Antibody Fv edits against a methyltransferase domain-containing protein

The target is a methyltransferase domain-containing protein from Fructilactobacillus sanfranciscensis.

Target sequence: MQLLDMGTGGGELLKKFNHPAKNTQVTEAWEPNIKLLKQTLAIEGVRVIENEHEADIPVADNSLDMITNSHAAFDAELVKQKLKQNGLFITQQVGALNNYSLSRYLDHNHQIAYPDNTLFNTVMTFEKLGFEIIYFAEYRPVMKFFDVGAIVYYASVIPWEFPDFSVENNLCELQNLAKIIHQFRSISTNEDRFIMIARKK

Starting Fv, numbered sequentially along each chain: VH: QVQLVQSGAEVKKPGSSVKVSCKASGGGFKLYAIIWVRQAPGQGLEWMGRIRVFFDSTNYAQKFQGRVTITADKSTTTAYMELSSLRSEDTAVYYCARRLVFKSPKDNEDWGQGTLVTVSS VL: DIQMTQSPSTLSASVGDRVTITCRASQSVYSILAWYQQKPGKAPKLLIYKASYLESGVPSRFSGSGSGTEFTLTISSLQPDDFATYYCQQRDELPYTFGQGTKLEIK

Structure prediction before any mutation:
């Protein structure tokens, strides 16, 4: 069974699969993770693919039995092209509305970067491509920030939610958020999470 | 609406250097790769190198390794390409392009207008 | 470096014709191939990415196909605006090399 894990991070999910390394490939576009993977999974025989665009799947057509995807961008038509008949696509995603209230406060002209990244749109897209939808679910938990430093860190490492964020550009907003946190102990936003399992027919 | 604006044409002598700028608009600069491509008169397109802005990470074609330096300034949303030890065969139009690389299912791509660099004695 | 070879180098055609341009890679680039259109004095314009996906705003008369080492750009019914030079580019392995170009001329 040929397995590709898109956006594998440190490979933590793959270790739980215990799948033969010679039948396992991973993609990653995040440079610190690529360096880690070349020192770990690649030594074990897993093919580690550094891709320029995280939605790319640089493998032969109809070659994969399963594609797993944790929080990486994907192209549904490319997923279909690379899966064998009856192959599985399993994705867990951070959806379009993740932390929207915070992103909008930090940038009044904020537009949702990937507005189609929702459970509903994802399910409909794969159904139109002829996939069988085996499972889906969505969940919108509260995320709380207890100090402004946590906000600065989060916004600094998530460039796609906060594309123009910097302390210099957002000093006034950060000062206001600090006052709110001082007075009310925290501020809250909502995550946007979904999962889908689809089979190519 | 122009998203990438490059600096103007330059005339240079052999052995000198040129630094071409590429100013991006429309926000999200750190989400992009900035790519440099050149085209000599009557010739095809030649990929020179790129910078992934968020990582400040560069890659160069072997042909230009050691002569090209690509940089990006996040505060001015401007990328630069500097080519040193110029020769007459470096006469070309130099283009910048940008591609959105984070979390996008599509390859969003914009091109600058090009910068003619003429190398002559 | 991956070598990209286009054929033909020049193609003469009339408005309404169906034309095909071929691009061959020296090794597999899977489906990681783009097609560009360039008019004199202008920057290249992306037409097709990932071998077969139309870029936003590109007319449906353009199509791409192929995988591995051989790729085809097809224009189903030429329009006056389509007379230009066309380039393929592989994006699988750095440096992302271009083909030498195909000039499409009015007959």
């Amino acid at each position: 069974m040929q397995l590709l894990d898109m956006g594998t991070g440190g490979g933590e999910l793959l270790k739980k699969f215990n799948h033969p390394a010679k039948n396992t490939q991973v993609t990653e576009a995040w440079e610190p993770n690529i360096k880690l993977l070349k020192q770990t999974l690649a030594i074990e025989g897993v093919r580690v693919i550094e891709n320029e665009h995280e939605a790319d799947i640089p493998v032969a057509d109809n070659s994969l039995d399963m594609i797993t995807n944790s929080h990486a961008a994907f192209d549904a038509e490319l997923v279909k092209q690379k899966l064998k008949q009856n192959g599985l696509f399993i994705t867990q995603q951070v959806g379009a509305l993740n932390n929207y209230s915070l992103s909008r406060y930090l940038d009044h002209n904020h537009q949702i970067a990937y507005p189609d990244n929702t459970l509903f749109n994802t399910v409909m897209t794969f159904e139109k491509l002829g996939f069988e939808i085996i499972y889906f679910a969505e969940y919108r938990p509260v995320m709380k920030f207890f100090d402004v430093g946590a906000i600065v860190y989060y916004a600094s490492v998530i460039p796609w939610e906060f594309p123009d964020f910097s302390v210099e550009n957002n000093l006034c907003e950060l000062q206001n958020l600090a006052k709110i946190i001082h007075q009310f102990r925290s501020i809250s936003t909502n995550e946007d999470r979904f999962i889908m399992i689809a089979r190519k027919k | 609406q122009v998203q990438l604006v490059q600096s103007g044409a330059e005339v240079k002598k052999p052995g000198s250097s040129v630094k071409v700028s590429c100013k991006a608009s429309g926000g999200g600069f750190k989400l992009y790769a900035i790519i440099w491509v050149r085209q000599a008169p009557g010739q095809g397109l030649e990929w020179m190198g790129r910078i992934r802005v968020f990582f400040d990470s560069t890659n160069y074609a072997q042909k230009f390794q050691g002569r090209v330096t690509i940089t990006a300034d996040k505060s001015t949303t401007t990328a630069y390409m500097e080519l040193s030890s110029l020769r007459s065969e470096d006469t070309a139009v130099y283009y910048c392009a940008r591609r959105l690389v984070f979390k996008s299912p599509k390859d969003n791509e914009d091109w600058g207008q090009g910068t003619l660099v003429t190398v002559s004695s | 470096d991956i070598q990209m070879t286009q054929s033909p180098s020049t193609l003469s055609a009339s408005v309404g014709d169906r034309v095909t341009i071929t691009c061959r890679a020296s090794q597999s680039v899977y489906s990681i191939l783009a097609w560009y259109q360039q008019k004199p004095g202008k920057a290249p314009k992306l037409l097709i990415y990932k071998a077969s996906y139309l870029e936003s705003g590109v007319p449906s008369r353009f199509s791409g196909s192929g995988s591995g080492t051989e790729f085809t750009l097809t224009i189903s019914s030429l329009q006056p605006d389509d007379f230009a030079t066309y380039y393929c580019q592989q994006r699988d392995e750095l440096p992302y090399t271009f083909g030498q170009g195909t000039k499409l001329e009015i007959k």

All structures and changes in binding reported here are predicted, not measured.

Trial 1. Heavy L100K replaces a CDR-H3 leucine that only grazes target H53 and Y114. Versus the parent sequence, which at this point is the starting Fv, the variant is probably the weaker binder, and the edit is dropped. No reliable pose emerges for the lysine. The leucine may matter more for supporting its own loop than for touching the target.

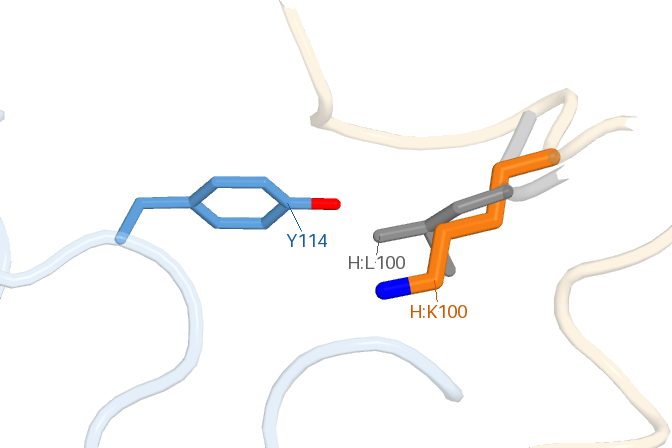
Heavy L100K near target Y114, with the old side chain in gray, the new one in orange and the target in blue. In every panel, a dashed line is a polar contact in that particular model; some don't hold up in repeat predictions, and the text doesn't count them.

Trial 2. Light D92L replaces a CDR-L3 aspartate at the fringe of target P58. Against the parent sequence, the variant wins on predicted affinity, and the edit is kept. The leucine is just as marginal a contact, while elsewhere light Y53 gains a hydrogen bond to target D75 and heavy F102 loses one to target Y114. Removing a negative charge near an acidic surface may be what helps.

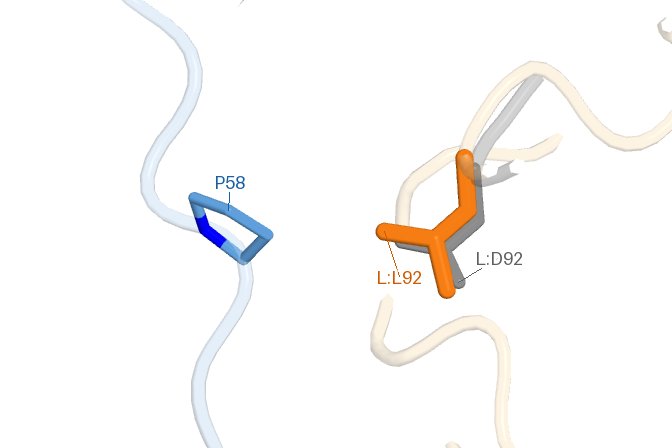
Light D92L beside target P58.

Trial 3. Light Y30K replaces a CDR-L1 tyrosine that lies against target P58, V59 and A60. Modelling suggests much poorer binding to the target, so the tyrosine stays. The lysine cannot be placed with confidence. A flexible, charged side chain is presumably a poor substitute for a flat ring on this nonpolar stretch.

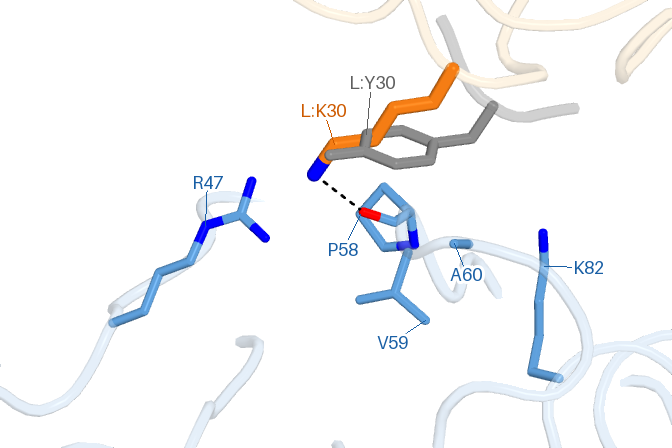
Light Y30K with target R47, P58, V59, A60 and K82.

Trial 4. Heavy F29R replaces a CDR-H1 phenylalanine that brushes target D164. The variant is predicted to bind about as tightly as the parent sequence and is not carried forward. The arginine forms a salt bridge with target D164 and rests on target P163. However, heavy G28 loses its backbone hydrogen bond to that aspartate, and heavy K30 no longer packs against target P159 and P163, so gains and losses may cancel.

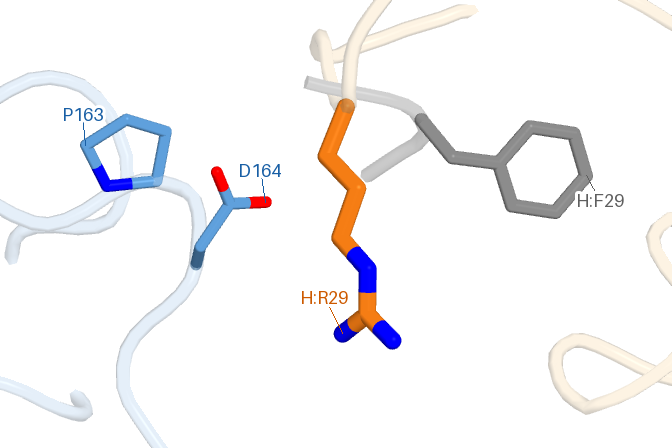
Heavy F29R with target P163 and D164.

Trial 5. Heavy K103S and light I32H are made together. The CDR-H3 lysine hydrogen-bonds through its backbone to target E54, bonds to the backbone of target H71 and lies on target W160, while the CDR-L1 isoleucine sits against target D56 and P58. The pair sharply decreases predicted affinity, and both edits are dropped. Neither new residue has a dependable pose. Serine lacks the lysine's reach and histidine is more polar than isoleucine, so either or both could be responsible.

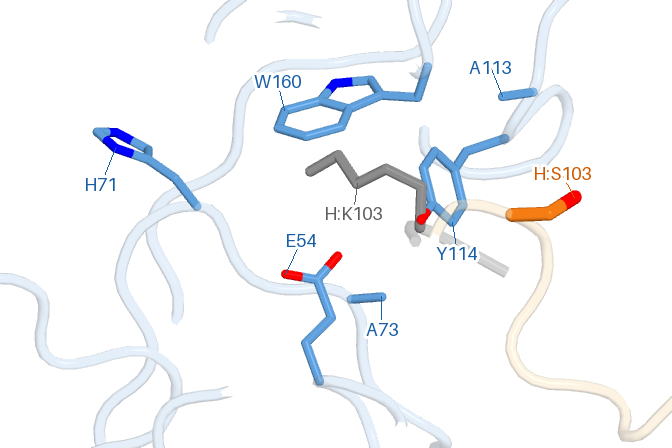
Heavy K103S with target E54, H71, A73, A113, Y114 and W160.

Trial 6. Heavy K103R alone changes the lysine that contacts target E54, H71 and W160. Versus the parent sequence, the variant is probably an equally good binder, and the lysine is retained. Arginine keeps the contacts with target H71 and W160, and trades the bond to target E54 for packing and a backbone hydrogen bond at target Y114. Either long, basic side chain seems able to fill this site.

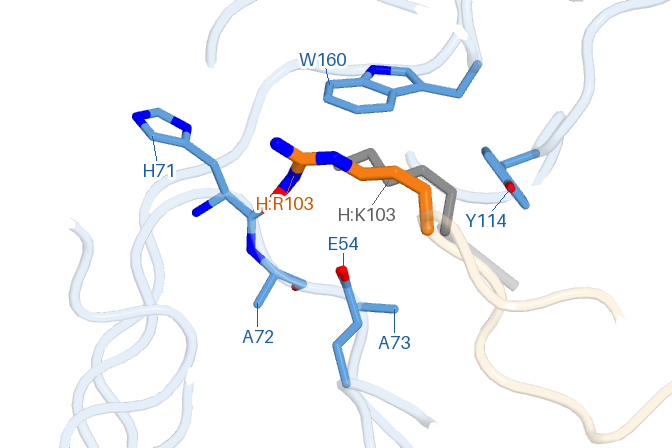
Heavy K103R with target E54, H71, A72, A73, Y114 and W160.

Trial 7. Heavy L100S changes the CDR-H3 leucine, which in the parent sequence has only a glancing contact with target H53. The variant loses on predicted affinity and is set aside. Serine grazes the same histidine, but heavy K103 gives up its bond to the backbone of target H71 and contacts target A73 and Y114 instead. With both lysine and serine faring worse, a hydrophobic side chain here plausibly helps hold the loop in shape.

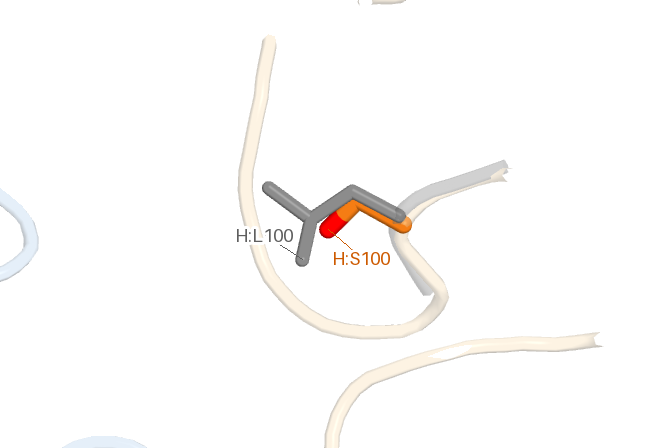
Heavy L100S, with no target residue near enough to be drawn.

Trial 8. Heavy S57A removes the hydroxyl of a CDR-H2 serine that hydrogen-bonds to target E31. The computation suggests essentially unchanged binding, and the serine stays. Alanine simply rests against the glutamate. The hydrogen bond appears to be worth little, perhaps because water can satisfy the carboxylate about as well.

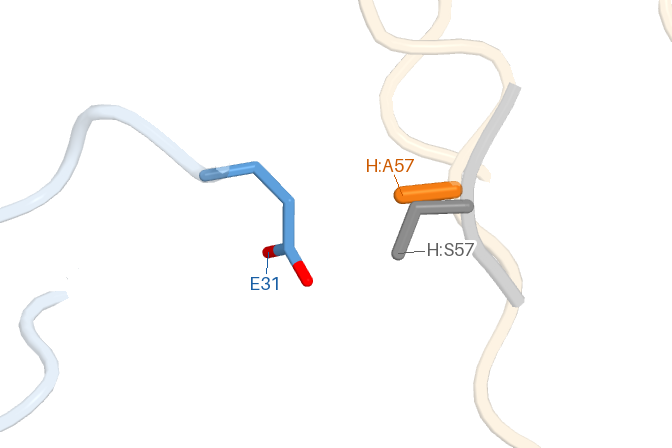
Heavy S57A beside target E31.

Trial 9. Heavy R99E reverses the charge of a CDR-H3 arginine that forms a salt bridge with target E52. The variant is predicted to bind less tightly than the parent sequence and is dropped. The glutamate packs against target H53 and hydrogen-bonds to it, but sits close to the like charge of target E52. Heavy R52 also loses its salt bridge to target E50. Repulsion in this acidic patch likely outweighs the new contacts.

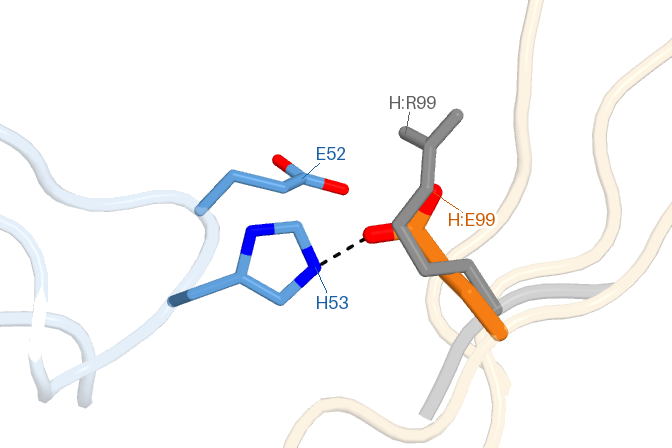
Heavy R99E with target E52 and H53.

Trial 10. Light Y53R replaces a CDR-L2 tyrosine that lies on target D75 and hydrogen-bonds both to it and to the backbone of target L78. The change increases predicted affinity and joins the parent sequence. Arginine makes a salt bridge with target D75 and packs along target E77, while light S31 gains a hydrogen bond to target K82. A positive charge probably suits these two carboxylates better than a neutral ring does.

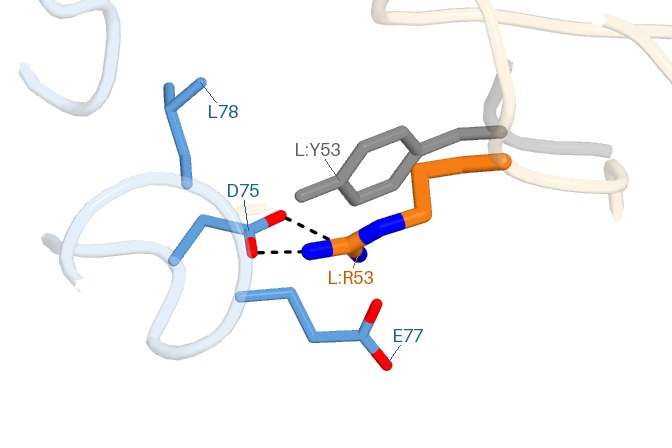
Light Y53R with target D75, E77 and L78.

Trial 11. Heavy S104T adds a methyl group to a CDR-H3 serine whose backbone hydrogen-bonds to target H53. Versus the parent sequence, the variant is probably the stronger binder, and the edit is kept. Threonine preserves that bond and also packs against target Y114. Nearby, heavy V101 settles onto target H53 and heavy F102 onto target A29. The branched side chain may fill a small gap and steady the loop.

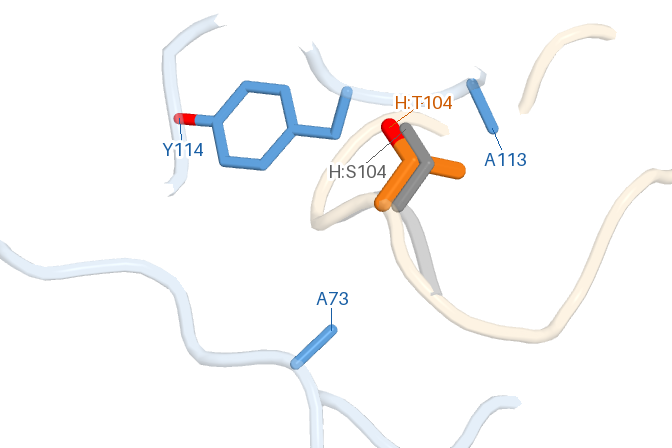
Heavy S104T with target A73, A113 and Y114.

Trial 12. Heavy K103R is tried again, now next to heavy T104, where the lysine still contacts target E54, H71 and W160. Against the parent sequence, the variant roughly ties on predicted affinity, so the lysine remains. Arginine reproduces the lysine's contacts, though heavy T104 no longer rests on target Y114. The two basic residues again look interchangeable.

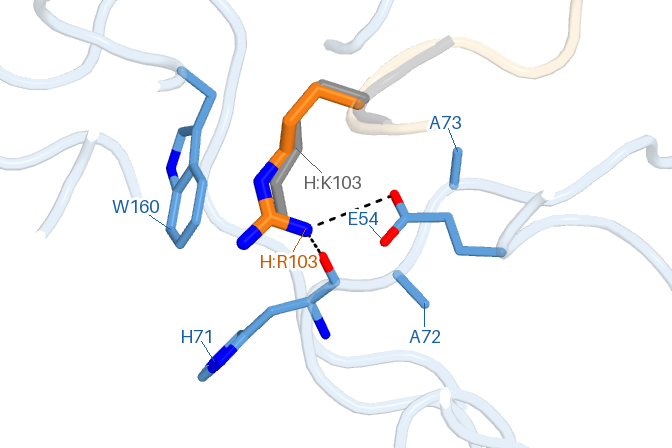
Heavy K103R with target E54, H71, A72, A73 and W160.

Trial 13. Heavy D107E lengthens a CDR-H3 aspartate that just reaches target H53. Modelling suggests little or no change in binding, and the edit is not taken up. The glutamate is equally peripheral, and heavy K30 loses a hydrogen bond to the backbone of target F162. With the same charge and no new partner, the extra length seems to offer nothing.

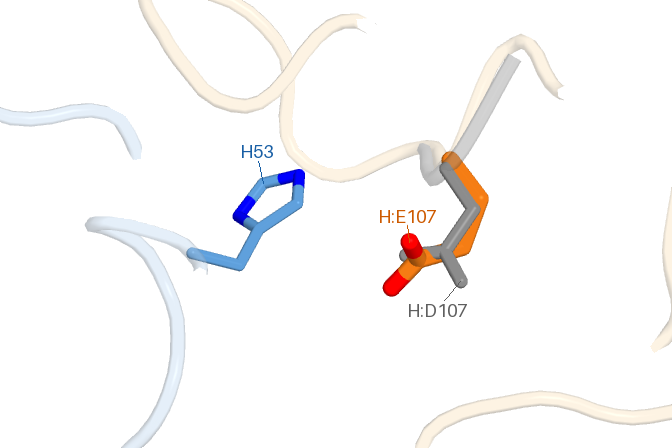
Heavy D107E beside target H53.

Trial 14. Heavy P105I is combined with light L92D. The CDR-H3 proline lies against target D75 and Y114, and the light-chain leucine skims target P58. The variant is predicted to bind far less tightly than the parent sequence, and both edits are dropped. Isoleucine contacts target A55 and D75, the aspartate remains marginal, and heavy V101 loses its packing on target H53 and its backbone pairing with target E54. Undoing the edit from trial 2 likely costs something, and losing the rigid proline may disturb the loop, but their shares cannot be separated.

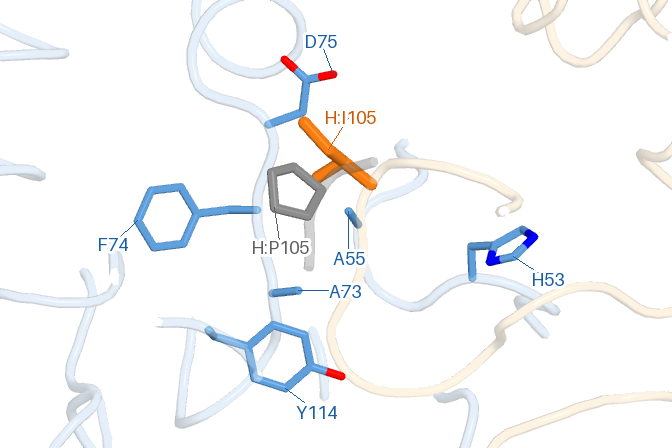
Heavy P105I with target H53, A55, A73, F74, D75 and Y114.

Trial 15. Light R91K/Y96F changes two CDR-L3 residues, an arginine with no steady target contact and a tyrosine that packs against target E52. Together they increase predicted affinity, and both are kept. The lysine likewise makes no lasting contact, and the phenylalanine stays on target E52. Heavy R99 trades its salt bridge with that glutamate for packing on target H53, and heavy R52 loses its bridge to target E50. These contacts do not explain the gain, and neither edit can be credited alone.

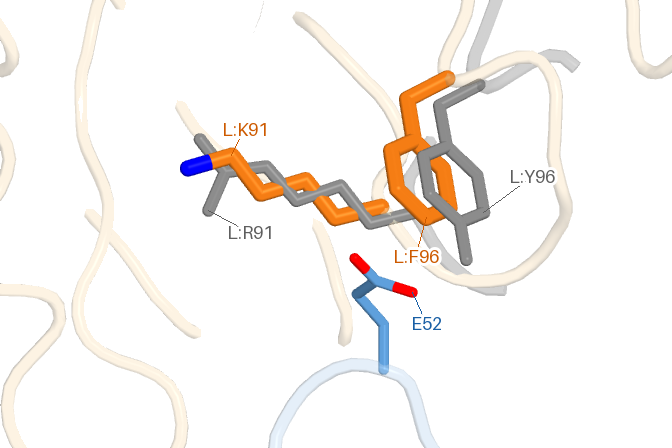
Light R91K/Y96F near target E52.

Trial 16. Light S52A replaces a CDR-L2 serine at the edge of target Q81. Versus the parent sequence, the variant is probably about as good a binder, and the serine stays. Alanine has no steady target contact, while light S31 picks up a hydrogen bond to that glutamine. This position seems to contribute little.

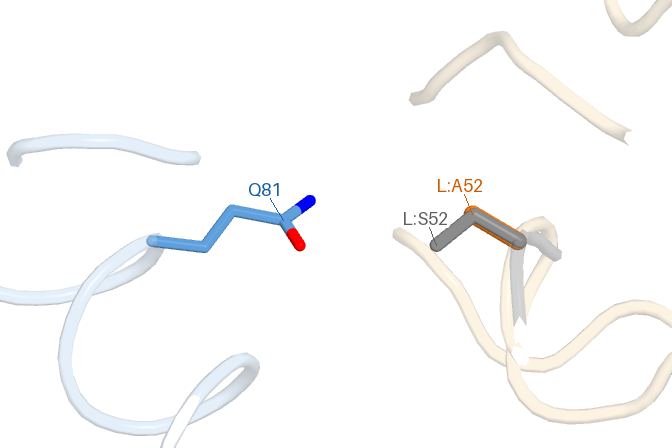
Light S52A beside target Q81.

The best design overall comes from trial 15 and carries heavy S104T and light Y53R/R91K/D92L/Y96F. It is predicted to bind far better than the starting Fv, with a confidently modelled interface.

Final sequence: VH: QVQLVQSGAEVKKPGSSVKVSCKASGGGFKLYAIIWVRQAPGQGLEWMGRIRVFFDSTNYAQKFQGRVTITADKSTTTAYMELSSLRSEDTAVYYCARRLVFKTPKDNEDWGQGTLVTVSS VL: DIQMTQSPSTLSASVGDRVTITCRASQSVYSILAWYQQKPGKAPKLLIYKASRLESGVPSRFSGSGSGTEFTLTISSLQPDDFATYYCQQKLELPFTFGQGTKLEIK

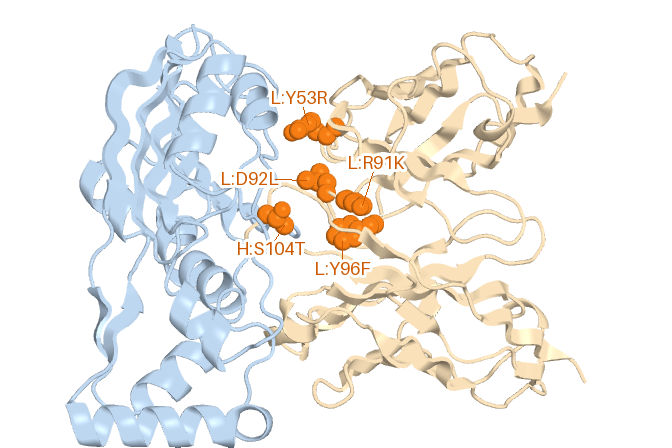
The final complex, with the target in pale blue, the binder in pale orange and the side chains that differ from the start as orange spheres.

The predictions favor a binder that meets this target's acidic patches with well-placed basic residues and covers its nonpolar patches with rings. Arginine at light 53 pairs with target D75 and E77, and tyrosine at light 30 covers target P58 and V59, next to light I32. Heavy R50 and R52 bridge to target E52 and E31, and heavy L31, F54 and F55 cover the surface around target W30 and P159, although these heavy-chain positions are never varied.

At the center, CDR-H3 makes backbone hydrogen bonds to target H53 and E54. The favored loop has leucine at heavy 100, lysine or arginine at heavy 103 reaching target H71 and W160, and threonine at heavy 104. Heavy P105 is safest left in place, and light K91 and F96 are supported only as a pair.

The predictions disfavor acidic residues at heavy 99 and light 92, lysine at light 30, and lysine or serine at heavy 100. They show little to gain from small changes at heavy 57, heavy 107 or light 52, or from a new salt bridge that displaces neighboring contacts, as at heavy 29.